# Two helices on a DUF1987 domain: a worked set of mutations

What is the target? It is a DUF1987 domain-containing protein from Ekhidna sp., and the sequence shown may be one domain of it.

Target sequence: MKKEPQFAFYCIEATEVTPRVYFNLTRGVFEIKGRSYPSNSLSFYKRILDHLTLLQDSGIKLDLSVRIILEYFNTSSSKCLHNLVRKLNEFIEKGHRVQINWYYPYEDEDMKELVEDMNGLFGNKMKVIRAMTH

Where does the binder sit? The site combines strand residues F9, Y22, N24 and D63, the helix residues D57 and S58, and two loop stretches, E4 to A8 and L25 to R27, with G59 to L62 alongside. It offers greasy surface (F7, L25, I60), exposed backbone and a positive charge at R27.

What is the binder? It is a 67-residue minibinder that lays two helices, helix 1 and helix 2, across this site.

Starting design: GLSAADLRAVRRAREIMEQLAAKGKIPLAAQVYRETIAYIPEFERHPREMAGIVDRSFEEVMRAAAQ

Co-folded model of the target and the binder:
């Protein structure tokens, strides 16, 4: 039986309600892009969070550029994204090289405020960046 | 040849394999090798050049783990 790569490389294609997720350890890239309002946010984000736990348990030193580019996310996704950002900050606190860039939509001051509040909760280690249009 | 980005990825894969082997995680080190060669198309175009670089690193990892 063919097993999909799940440690160094994976890609989850976007759907109408879930973002695209791209992870490549050897290129140092982790990107979440699109819209997030699935009916079961826990199920979708569990795959991503479990993979971060695998990385943590492996004991390797990360060098990772994280890009979060969400046009929209619902309340249940927001809780999962808080957990994701918390986990990424744990890597930073333990000495890993993890850079987190959150791109909020141009002129979306509500999302900017939400993301800046999240940033403050976890020690202001993210860059909160205004996305330009396509 | 390999693009600069692909060369950096191969070098990074070797570093990760070495870290995993130092922690006794040999199956995971082998998985990193396999995943790296699967997504870099130049490995299919120049297999002998690429195999030498990554296979030697893998052999060194396996040898170190045997001690």
């Amino acid at each position: 039986m063919k097993k999909e790569p799940q440690f160094a490389f994976y890609c989850i294609e976007a759907t109408e309600v879930t973002p695209r997720v791209y992870f490549n350890l050897t290129r140092g890239v982790f990107e979440i892009k699109g819209r997030s309002y699935p009916s079961n946010s826990l199920s979708f984000y569990k795959r991503i969070l479990d993979h971060l736990t695998l990385l943590q348990d492996s004991g390797i030193k990360l060098d990772l550029s994280v890009r979060i580019i969400l046009e929209y996310f619902n309340t249940s996704s927001s809780k999962c994204l808080h957990n994701l950002v918390r986990k990424l900050n744990e890597f930073i606190e333990k000495g890993h090289r993890v850079q987190i860039n959150w791109y909020y939509p141009y002129e979306d001051e509500d999302m900017k405020e939400l993301v800046e509040d999240m940033n403050g909760l976890f020690g202001n280690k993210m860059k909160v960046i205004r996305a330009m249009t396509h | 040849g390999l693009s600069a980005a692909d060369l950096r990825a191969v070098r990074r894969a070797r570093e990760i394999m070495e870290q995993l082997a130092a922690k006794g995680k040999i199956p995971l080190a082998a998985q990193v090798y396999r995943e790296t060669i699967a997504y870099i198309p130049e490995f299919e175009r120049h297999p002998r050049e690429m195999a030498g670089i990554v296979d030697r690193s893998f052999e060194e990892v396996m040898r170190a783990a045997a001690q």

How do the rounds work? Each one applies its mutations to the working design, the best so far, and only an improvement replaces it. Structures and binding changes alike are a computational model's predictions; nobody has observed them in an experiment.

## 1. R8L/L28Y

Problem: R8 lies on helix 1 and L28 on helix 2. Identify the impact of R8L/L28Y on the predicted binding strength of this binder.

Solution: Predicted binding strength decreases, so the starting design remains the working design. R8 only grazes the target's T26, and L8 does the same. L28 rests against F7; Y28 keeps that contact and adds L54. The binder's R12 trades its hydrogen bond to the backbone of K61 for one to the backbone of R27, plus a salt bridge with D63. The contacts don't explain the loss, and the two mutations cannot be separated.

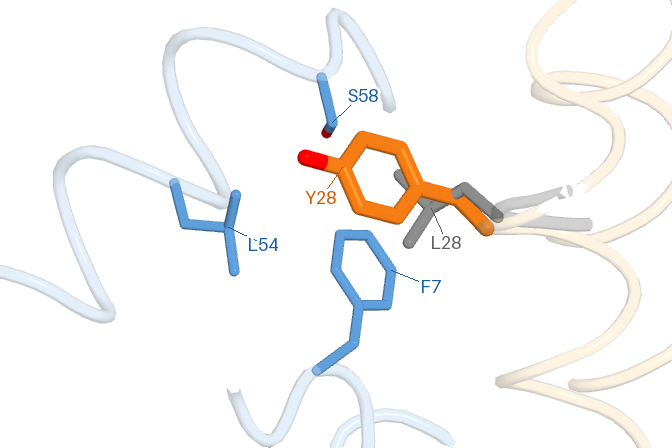
Close-up of L28Y, old side chain gray, new one orange and target residues blue, with F7, L54 and S58 drawn. These views use one predicted model apiece and draw its polar contacts as dashes; the description keeps to bonds found in a majority of the models.

## 2. A30R/F43H

Problem: Both positions are on helix 2. Would the binder be predicted to bind better or worse after A30R/F43H?

Solution: Better, by the model's estimate, and both mutations are carried forward. Neither position has a steady target contact before or after. The one listed change is a loss: A9 of the binder no longer touches T26. The contacts therefore don't explain the gain, or show which mutation matters.

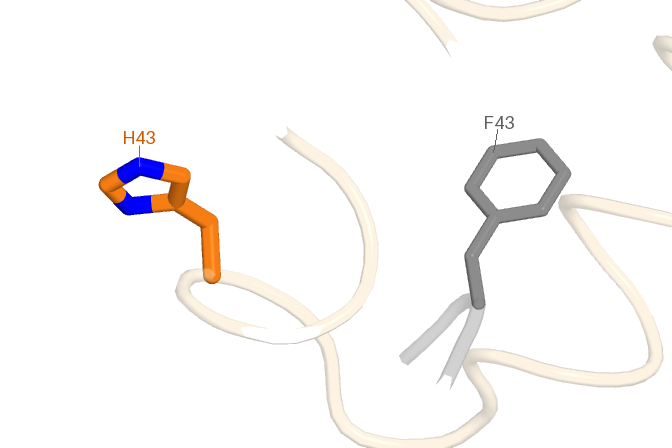
Close-up of F43H, with the old binder laid onto the new pose and no target residue close enough to be drawn.

## 3. E35Q

Problem: E35 is on helix 2. Say what E35Q is predicted to do to the interaction with the target.

Solution: It is predicted to loosen the interaction, and the working design stays. E35 hydrogen-bonds to the backbone of F7, A8 and F9; Q35 keeps only the bond to A8, while touching Q6 and A8. Glutamine is close to glutamate in size but uncharged, so the negative charge probably helps here.

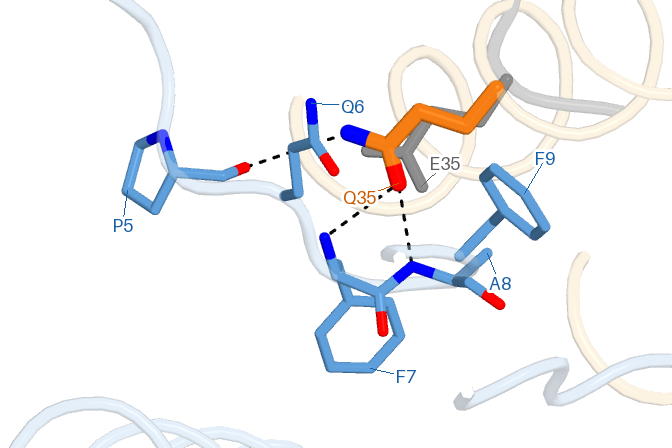
Close-up of E35Q, with target residues P5, Q6, F7, A8 and F9 drawn.

## 4. E35D/Y39Q

Problem: Both residues are on helix 2. True or false: the E35D/Y39Q variant is predicted to bind the target less tightly than the working design does.

Solution: True, it is predicted to bind less tightly, and it is set aside. D35 touches A8 and F9 but loses all of E35's hydrogen bonds to the target backbone. Q39 still touches F9, as Y39 does, and its own backbone now bonds to R27. Aspartate keeps the charge but is shorter, which may be why the bonds go. Y39Q changes too, so the blame is shared.

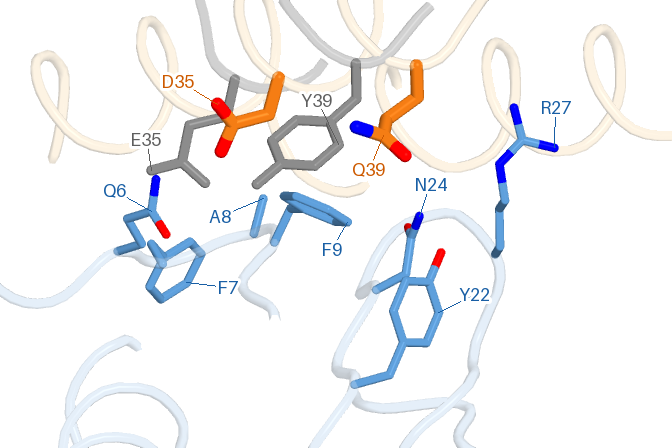
Close-up of E35D/Y39Q, with target residues Q6, F7, A8, F9, Y22, N24 and R27 drawn.

## 5. Y39E

Problem: Y39, on helix 2, now changes alone. Identify the impact of Y39E on predicted binding strength.

Solution: Predicted binding strength decreases, and the working design is unchanged. Both Y39 and E39 touch F9, and A9 of the binder gains contact with T26. The likely cost is the aromatic ring, which suits a phenylalanine neighbor better than a charged side chain does.

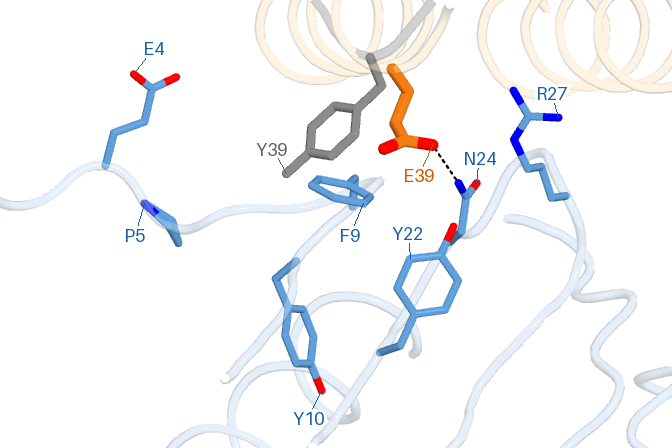
Close-up of Y39E, with target residues E4, P5, F9, Y10, Y22, N24 and R27 drawn.

## 6. P41Y

Problem: P41 is on helix 2. Would the binder be predicted to bind better or worse after P41Y?

Solution: Better, according to the model, and P41Y joins the working design. Neither proline nor tyrosine has a steady target contact here. Elsewhere, the binder's K25 gains a hydrogen bond to the backbone of D57, and T36 now touches F9. These gains may contribute, but the contacts don't show how position 41 brings them about.

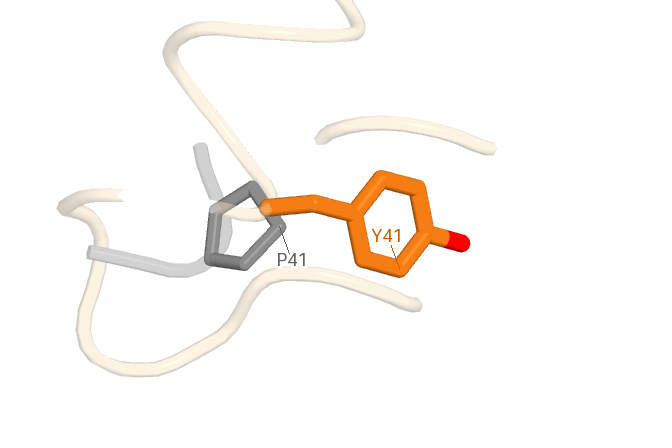
Close-up of P41Y, with no target residue close enough to be drawn.

## 7. Y39Q

Problem: Y39Q returns, this time alone and on the updated working design. Say what it is predicted to do to the interaction with the target.

Solution: It loosens the interaction greatly, the model predicts, and it is rejected. Y39 now touches F9 and hydrogen-bonds to Y22 and N24; Q39 keeps F9 and N24 but loses Y22. T36 gains contact and a hydrogen bond with T26, yet A9 loses R27, K25 loses S58 and E35 loses its packing on F9. As with Y39E, losing the aromatic ring is a plausible cause.

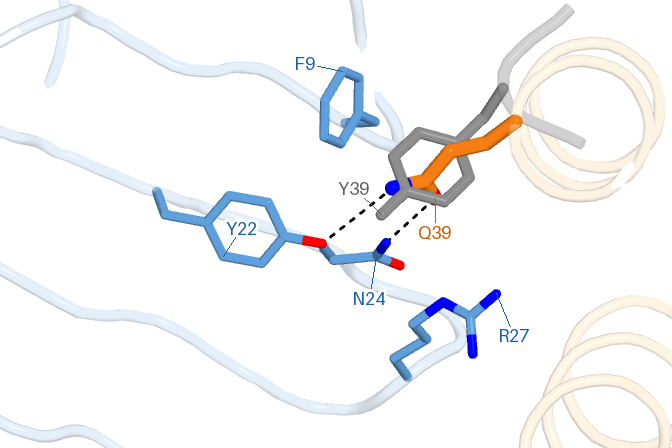
Close-up of Y39Q, with target residues F9, Y22, N24 and R27 drawn.

## 8. R12Y

Problem: R12 is on helix 1. True or false: the R12Y variant is predicted to bind the target less tightly than the working design does.

Solution: True, less tightly by prediction, so R12 stays. R12 touches T26 and hydrogen-bonds to the backbone of K61. Y12 does both, adds contacts with L25 and D63, and bonds to the backbone of D63 as well. More contacts do not bring a better prediction; the lost positive charge, close to acidic D63, may matter more.

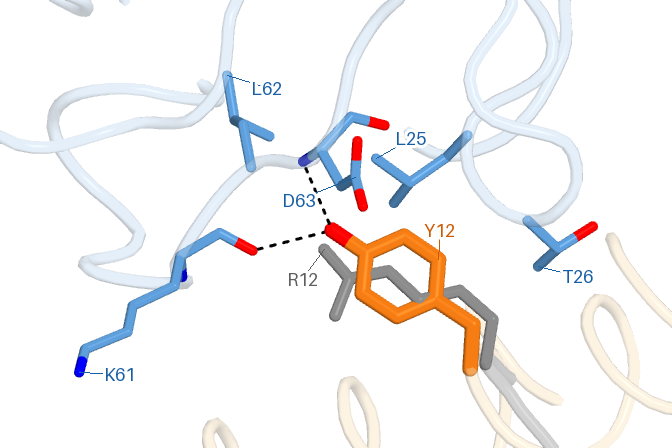
Close-up of R12Y, with target residues L25, T26, K61, L62 and D63 drawn.

## 9. Q31Y

Problem: Q31 is on helix 2. Identify the impact of Q31Y on predicted binding strength.

Solution: Predicted binding strength decreases, and Q31 is kept. Q31 hydrogen-bonds to the backbone of P5; Y31 gives that up and lies against F7 instead. E35 also loses its bond to the backbone of F9. A bulky ring may simply be too large for this spot.

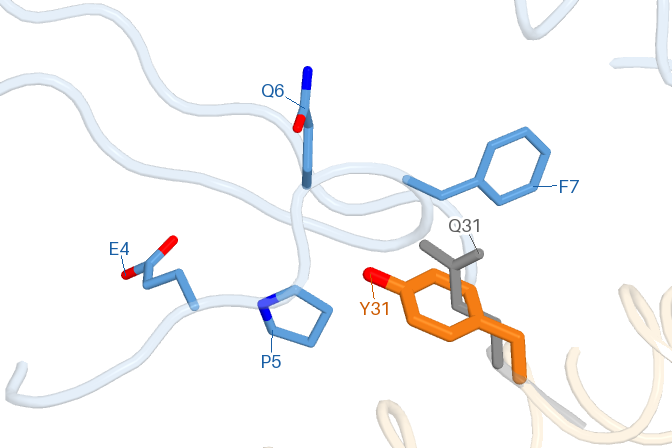
Close-up of Q31Y, with target residues E4, P5, Q6 and F7 drawn.

## 10. A13K/E44L

Problem: A13 is on helix 1 and E44 in a loop. Would the binder be predicted to bind better or worse after A13K/E44L?

Solution: Much worse, apparently, and the working design stands. A13 just brushes T26, while E44 forms a salt bridge with R27. The model finds no reliable pose for the variant, so its new contacts cannot be read. E44L removes a charge that pairs with R27, and A13K adds a long charged chain; either could be at fault.

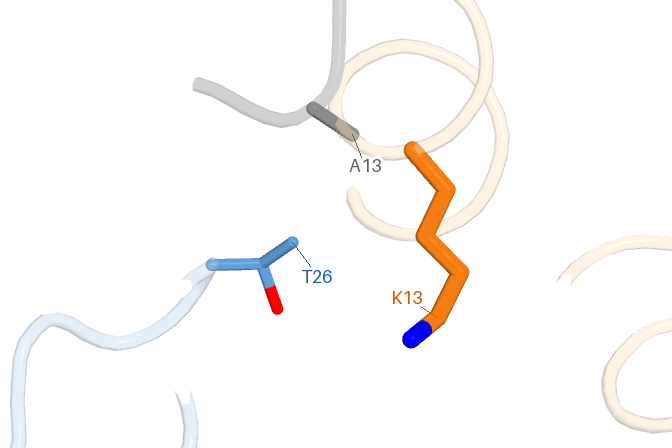
Close-up of A13K, with target residue T26 drawn.

## 11. A5W/Q31N

Problem: A5 is on helix 1 and Q31 on helix 2. Say what A5W/Q31N is predicted to do to the interaction with the target.

Solution: Nothing notable; the interaction is predicted to hold, and without a gain the working design stays. A5 scarcely meets R27, whereas W5 lies against it and bonds to it through its own backbone. N31 loses Q31's bond to the backbone of P5. The gain and loss may offset each other, though the pair cannot settle that.

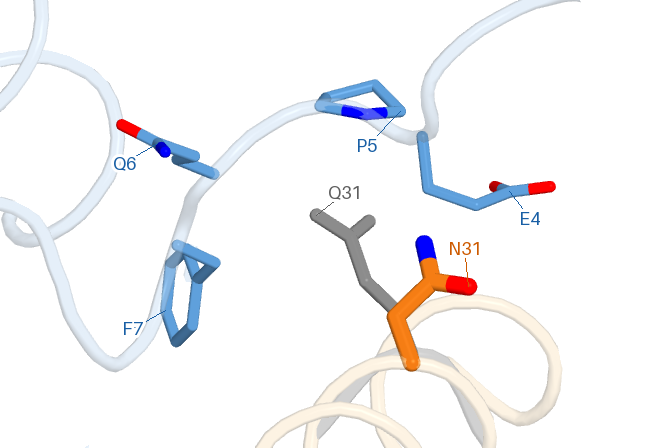
Close-up of Q31N, with target residues E4, P5, Q6 and F7 drawn.

## 12. K23A/V32F

Problem: K23 ends helix 1 and V32 is on helix 2. True or false: the K23A/V32F variant is predicted to bind the target less tightly than the working design does.

Solution: False; predicted binding is roughly equal, and the working design stays. K23 rests on G59, while A23 only grazes S58. V32 touches F7; the larger F32 also reaches A8, L25 and T26. Against that, E35 loses its packing on A8 and its bond to the backbone of F9. Gains and losses may cancel.

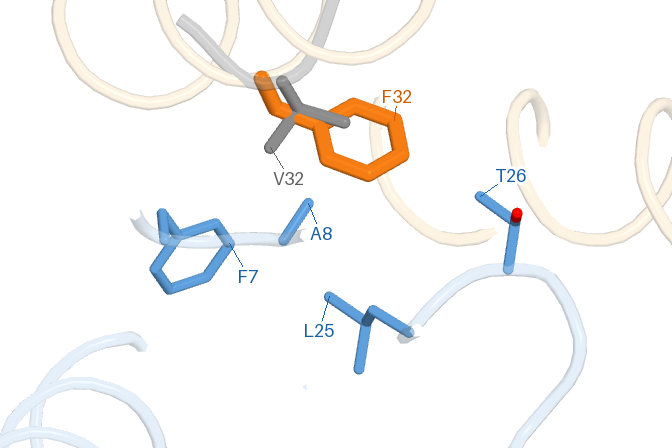
Close-up of V32F, with target residues F7, A8, L25 and T26 drawn.

## 13. K23R

Problem: Position 23 changes again, now alone. Identify the impact of K23R on predicted binding strength.

Solution: Predicted binding strength is essentially unaffected, so K23 remains. R23 still rests on G59 and adds a hydrogen bond to its backbone, while K25 loses its bond to the backbone of D57. Lysine and arginine are both long and positively charged, which fits the small effect.

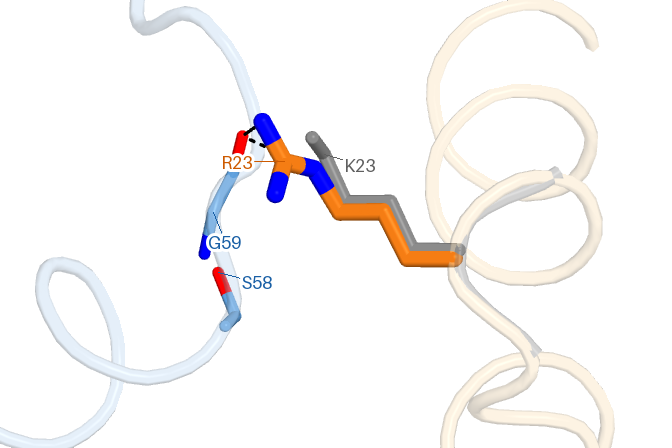
Close-up of K23R, with target residues S58 and G59 drawn.

## 14. D6T/I16E

Problem: Both residues are on helix 1. Would the binder be predicted to bind better or worse after D6T/I16E?

Solution: Far worse, the model suggests, and both originals stay. D6 forms a salt bridge with R27, and I16 lies against L25 and I60. The variant has no pose the model trusts. T6 cannot supply the charge for R27, and E16 puts a charge where a greasy side chain was; either or both may be to blame.

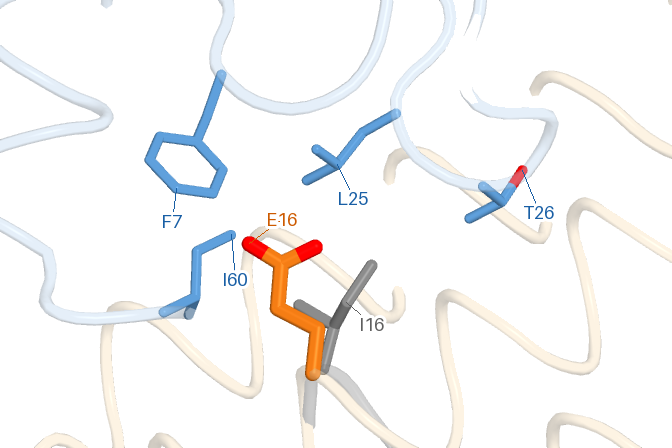
Close-up of I16E, with the variant laid onto the earlier design's pose and target residues F7, L25, T26 and I60 drawn.

## 15. A9D/E35I

Problem: A9 is on helix 1 and E35 on helix 2. Say what A9D/E35I is predicted to do to the interaction with the target.

Solution: It is predicted to loosen the interaction greatly, and the working design holds. A9 touches R27; D9 forms a salt bridge with it, but D6 loses its own. I35 touches A8 and F9 but drops E35's hydrogen bonds to the backbone of F7, A8 and F9. Isoleucine's side chain is nonpolar and cannot replace them, a likely part of the loss, though A9D may share in it.

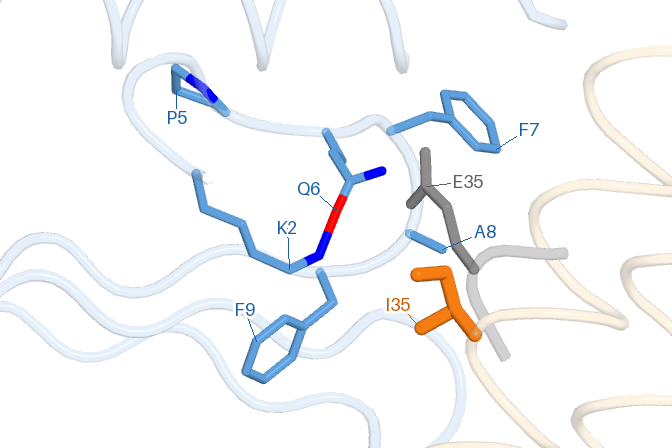
Close-up of E35I, with target residues K2, P5, Q6, F7, A8 and F9 drawn.

## 16. I16L/L20F

Problem: Both residues are on helix 1. True or false: the I16L/L20F variant is predicted to bind the target less tightly than the working design does.

Solution: True, much less tightly by prediction, and it is dropped. L16 keeps I16's contacts with L25 and I60. F20 keeps L20's contacts with S58 and I60 and adds F7. Meanwhile L28 loses F7, K25 loses S58 and E35 loses A8. The bulkier F20 may crowd its neighbors, but the pair doesn't isolate it.

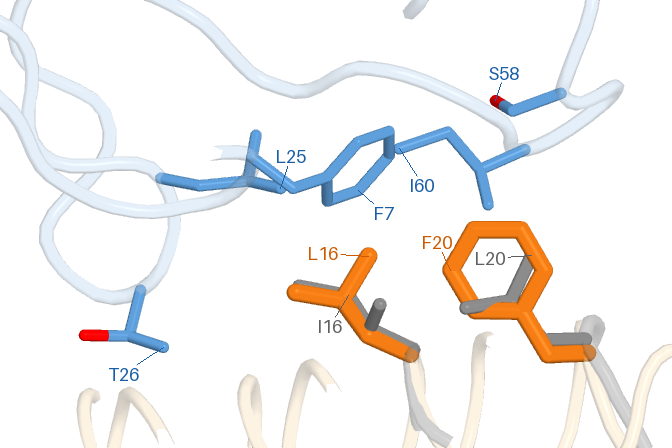
Close-up of I16L/L20F, with target residues F7, L25, T26, S58 and I60 drawn.

## 17. A5E/E44A

Problem: A5 is on helix 1 and E44 in a loop. Identify the impact of A5E/E44A on predicted binding strength.

Solution: Predicted binding strength is about the same, and the working design stays. E5 meets R27 as lightly as A5 does, and A44 loses E44's salt bridge with R27. The new negative charge near R27 may partly make up for the lost one.

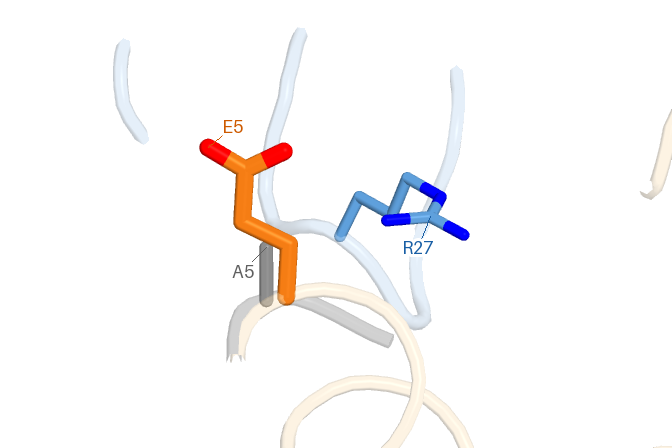
Close-up of A5E, with target residue R27 drawn.

## 18. A9Q/Q31W

Problem: A9 is on helix 1 and Q31 on helix 2. Would the binder be predicted to bind better or worse after A9Q/Q31W?

Solution: Far worse, on the model's reckoning, so neither is kept. Q9 touches and hydrogen-bonds to both T26 and R27, where A9 only touches R27. W31 swaps Q31's bond to the backbone of P5 for contact with F7, as Y31 does. Tryptophan's bulk is a plausible problem, but A9Q may also contribute.

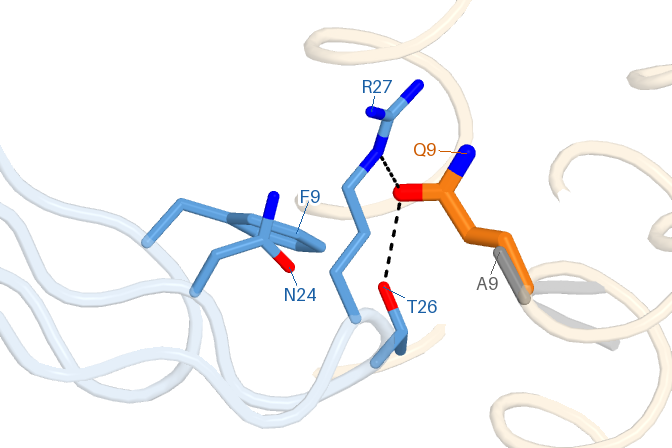
Close-up of A9Q, with target residues F9, N24, T26 and R27 drawn.

## 19. L20A

Problem: L20, on helix 1, changes alone. Say what L20A is predicted to do to the interaction with the target.

Solution: Nothing notable; the interaction is predicted to hold, and L20 stays. L20 lies against S58 and I60, while the smaller A20 just grazes I60. K25 loses S58, and E35 loses its bond to the backbone of F9. The contacts don't explain why these losses cost so little.

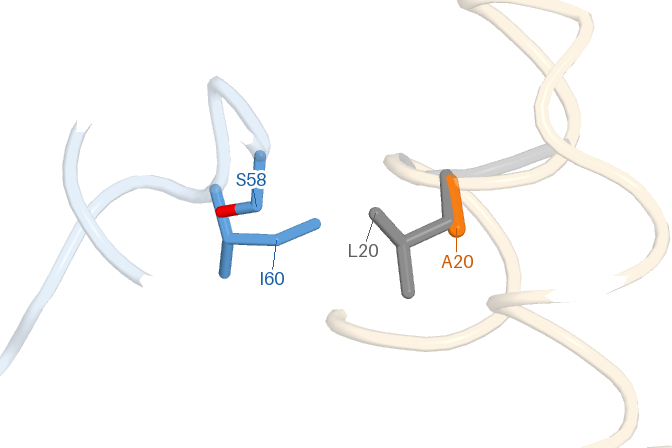
Close-up of L20A, with target residues S58 and I60 drawn.

## The final design

Which design comes out best? It is the start plus A30R, F43H and P41Y, and it is predicted to bind far better than the start.

Final design: GLSAADLRAVRRAREIMEQLAAKGKIPLARQVYRETIAYIYEHERHPREMAGIVDRSFEEVMRAAAQ

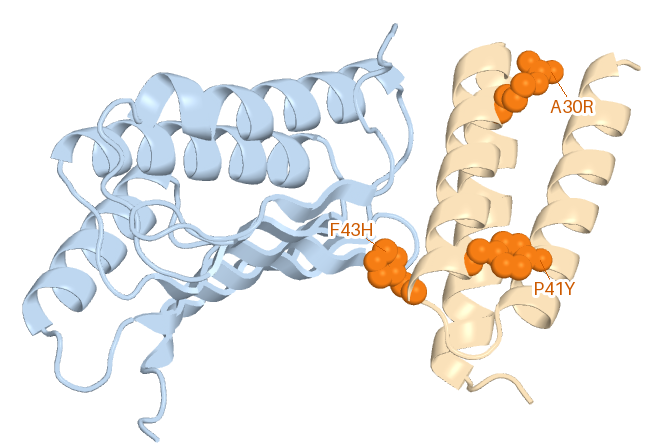
The whole final complex, target pale blue and binder pale orange, with the side chains that differ from the start as orange spheres.

## What does this target want from a binder?

Which positions carry the interface? The predictions favor glutamate at 35, charged and long enough to bond to the backbone of F7, A8 and F9; Q fares worse alone, and D and I fare worse in pairs. They favor tyrosine at 39, an aromatic beside F9, since both E and Q fare worse alone. At 12, arginine is preferred to tyrosine.

What suits the rest of helix 1? A greasy side chain at 16 fits L25 and I60, and an acid at 6 fits R27, but the evidence against changing them comes from paired mutations. Position 23 tolerates arginine, and position 20 tolerates alanine.

What should be avoided? Large aromatics at 31: tyrosine is worse alone and tryptophan much worse alongside A9Q, while asparagine, paired with A5W, holds even. Lysine at 13 is suspect but untested alone.

Do more contacts mean better binding? Not reliably. R12Y gains contacts and is predicted to be worse, while the three mutations that are kept touch nothing on the target. Positions away from the interface deserve attention too, even when the contacts cannot say why they help.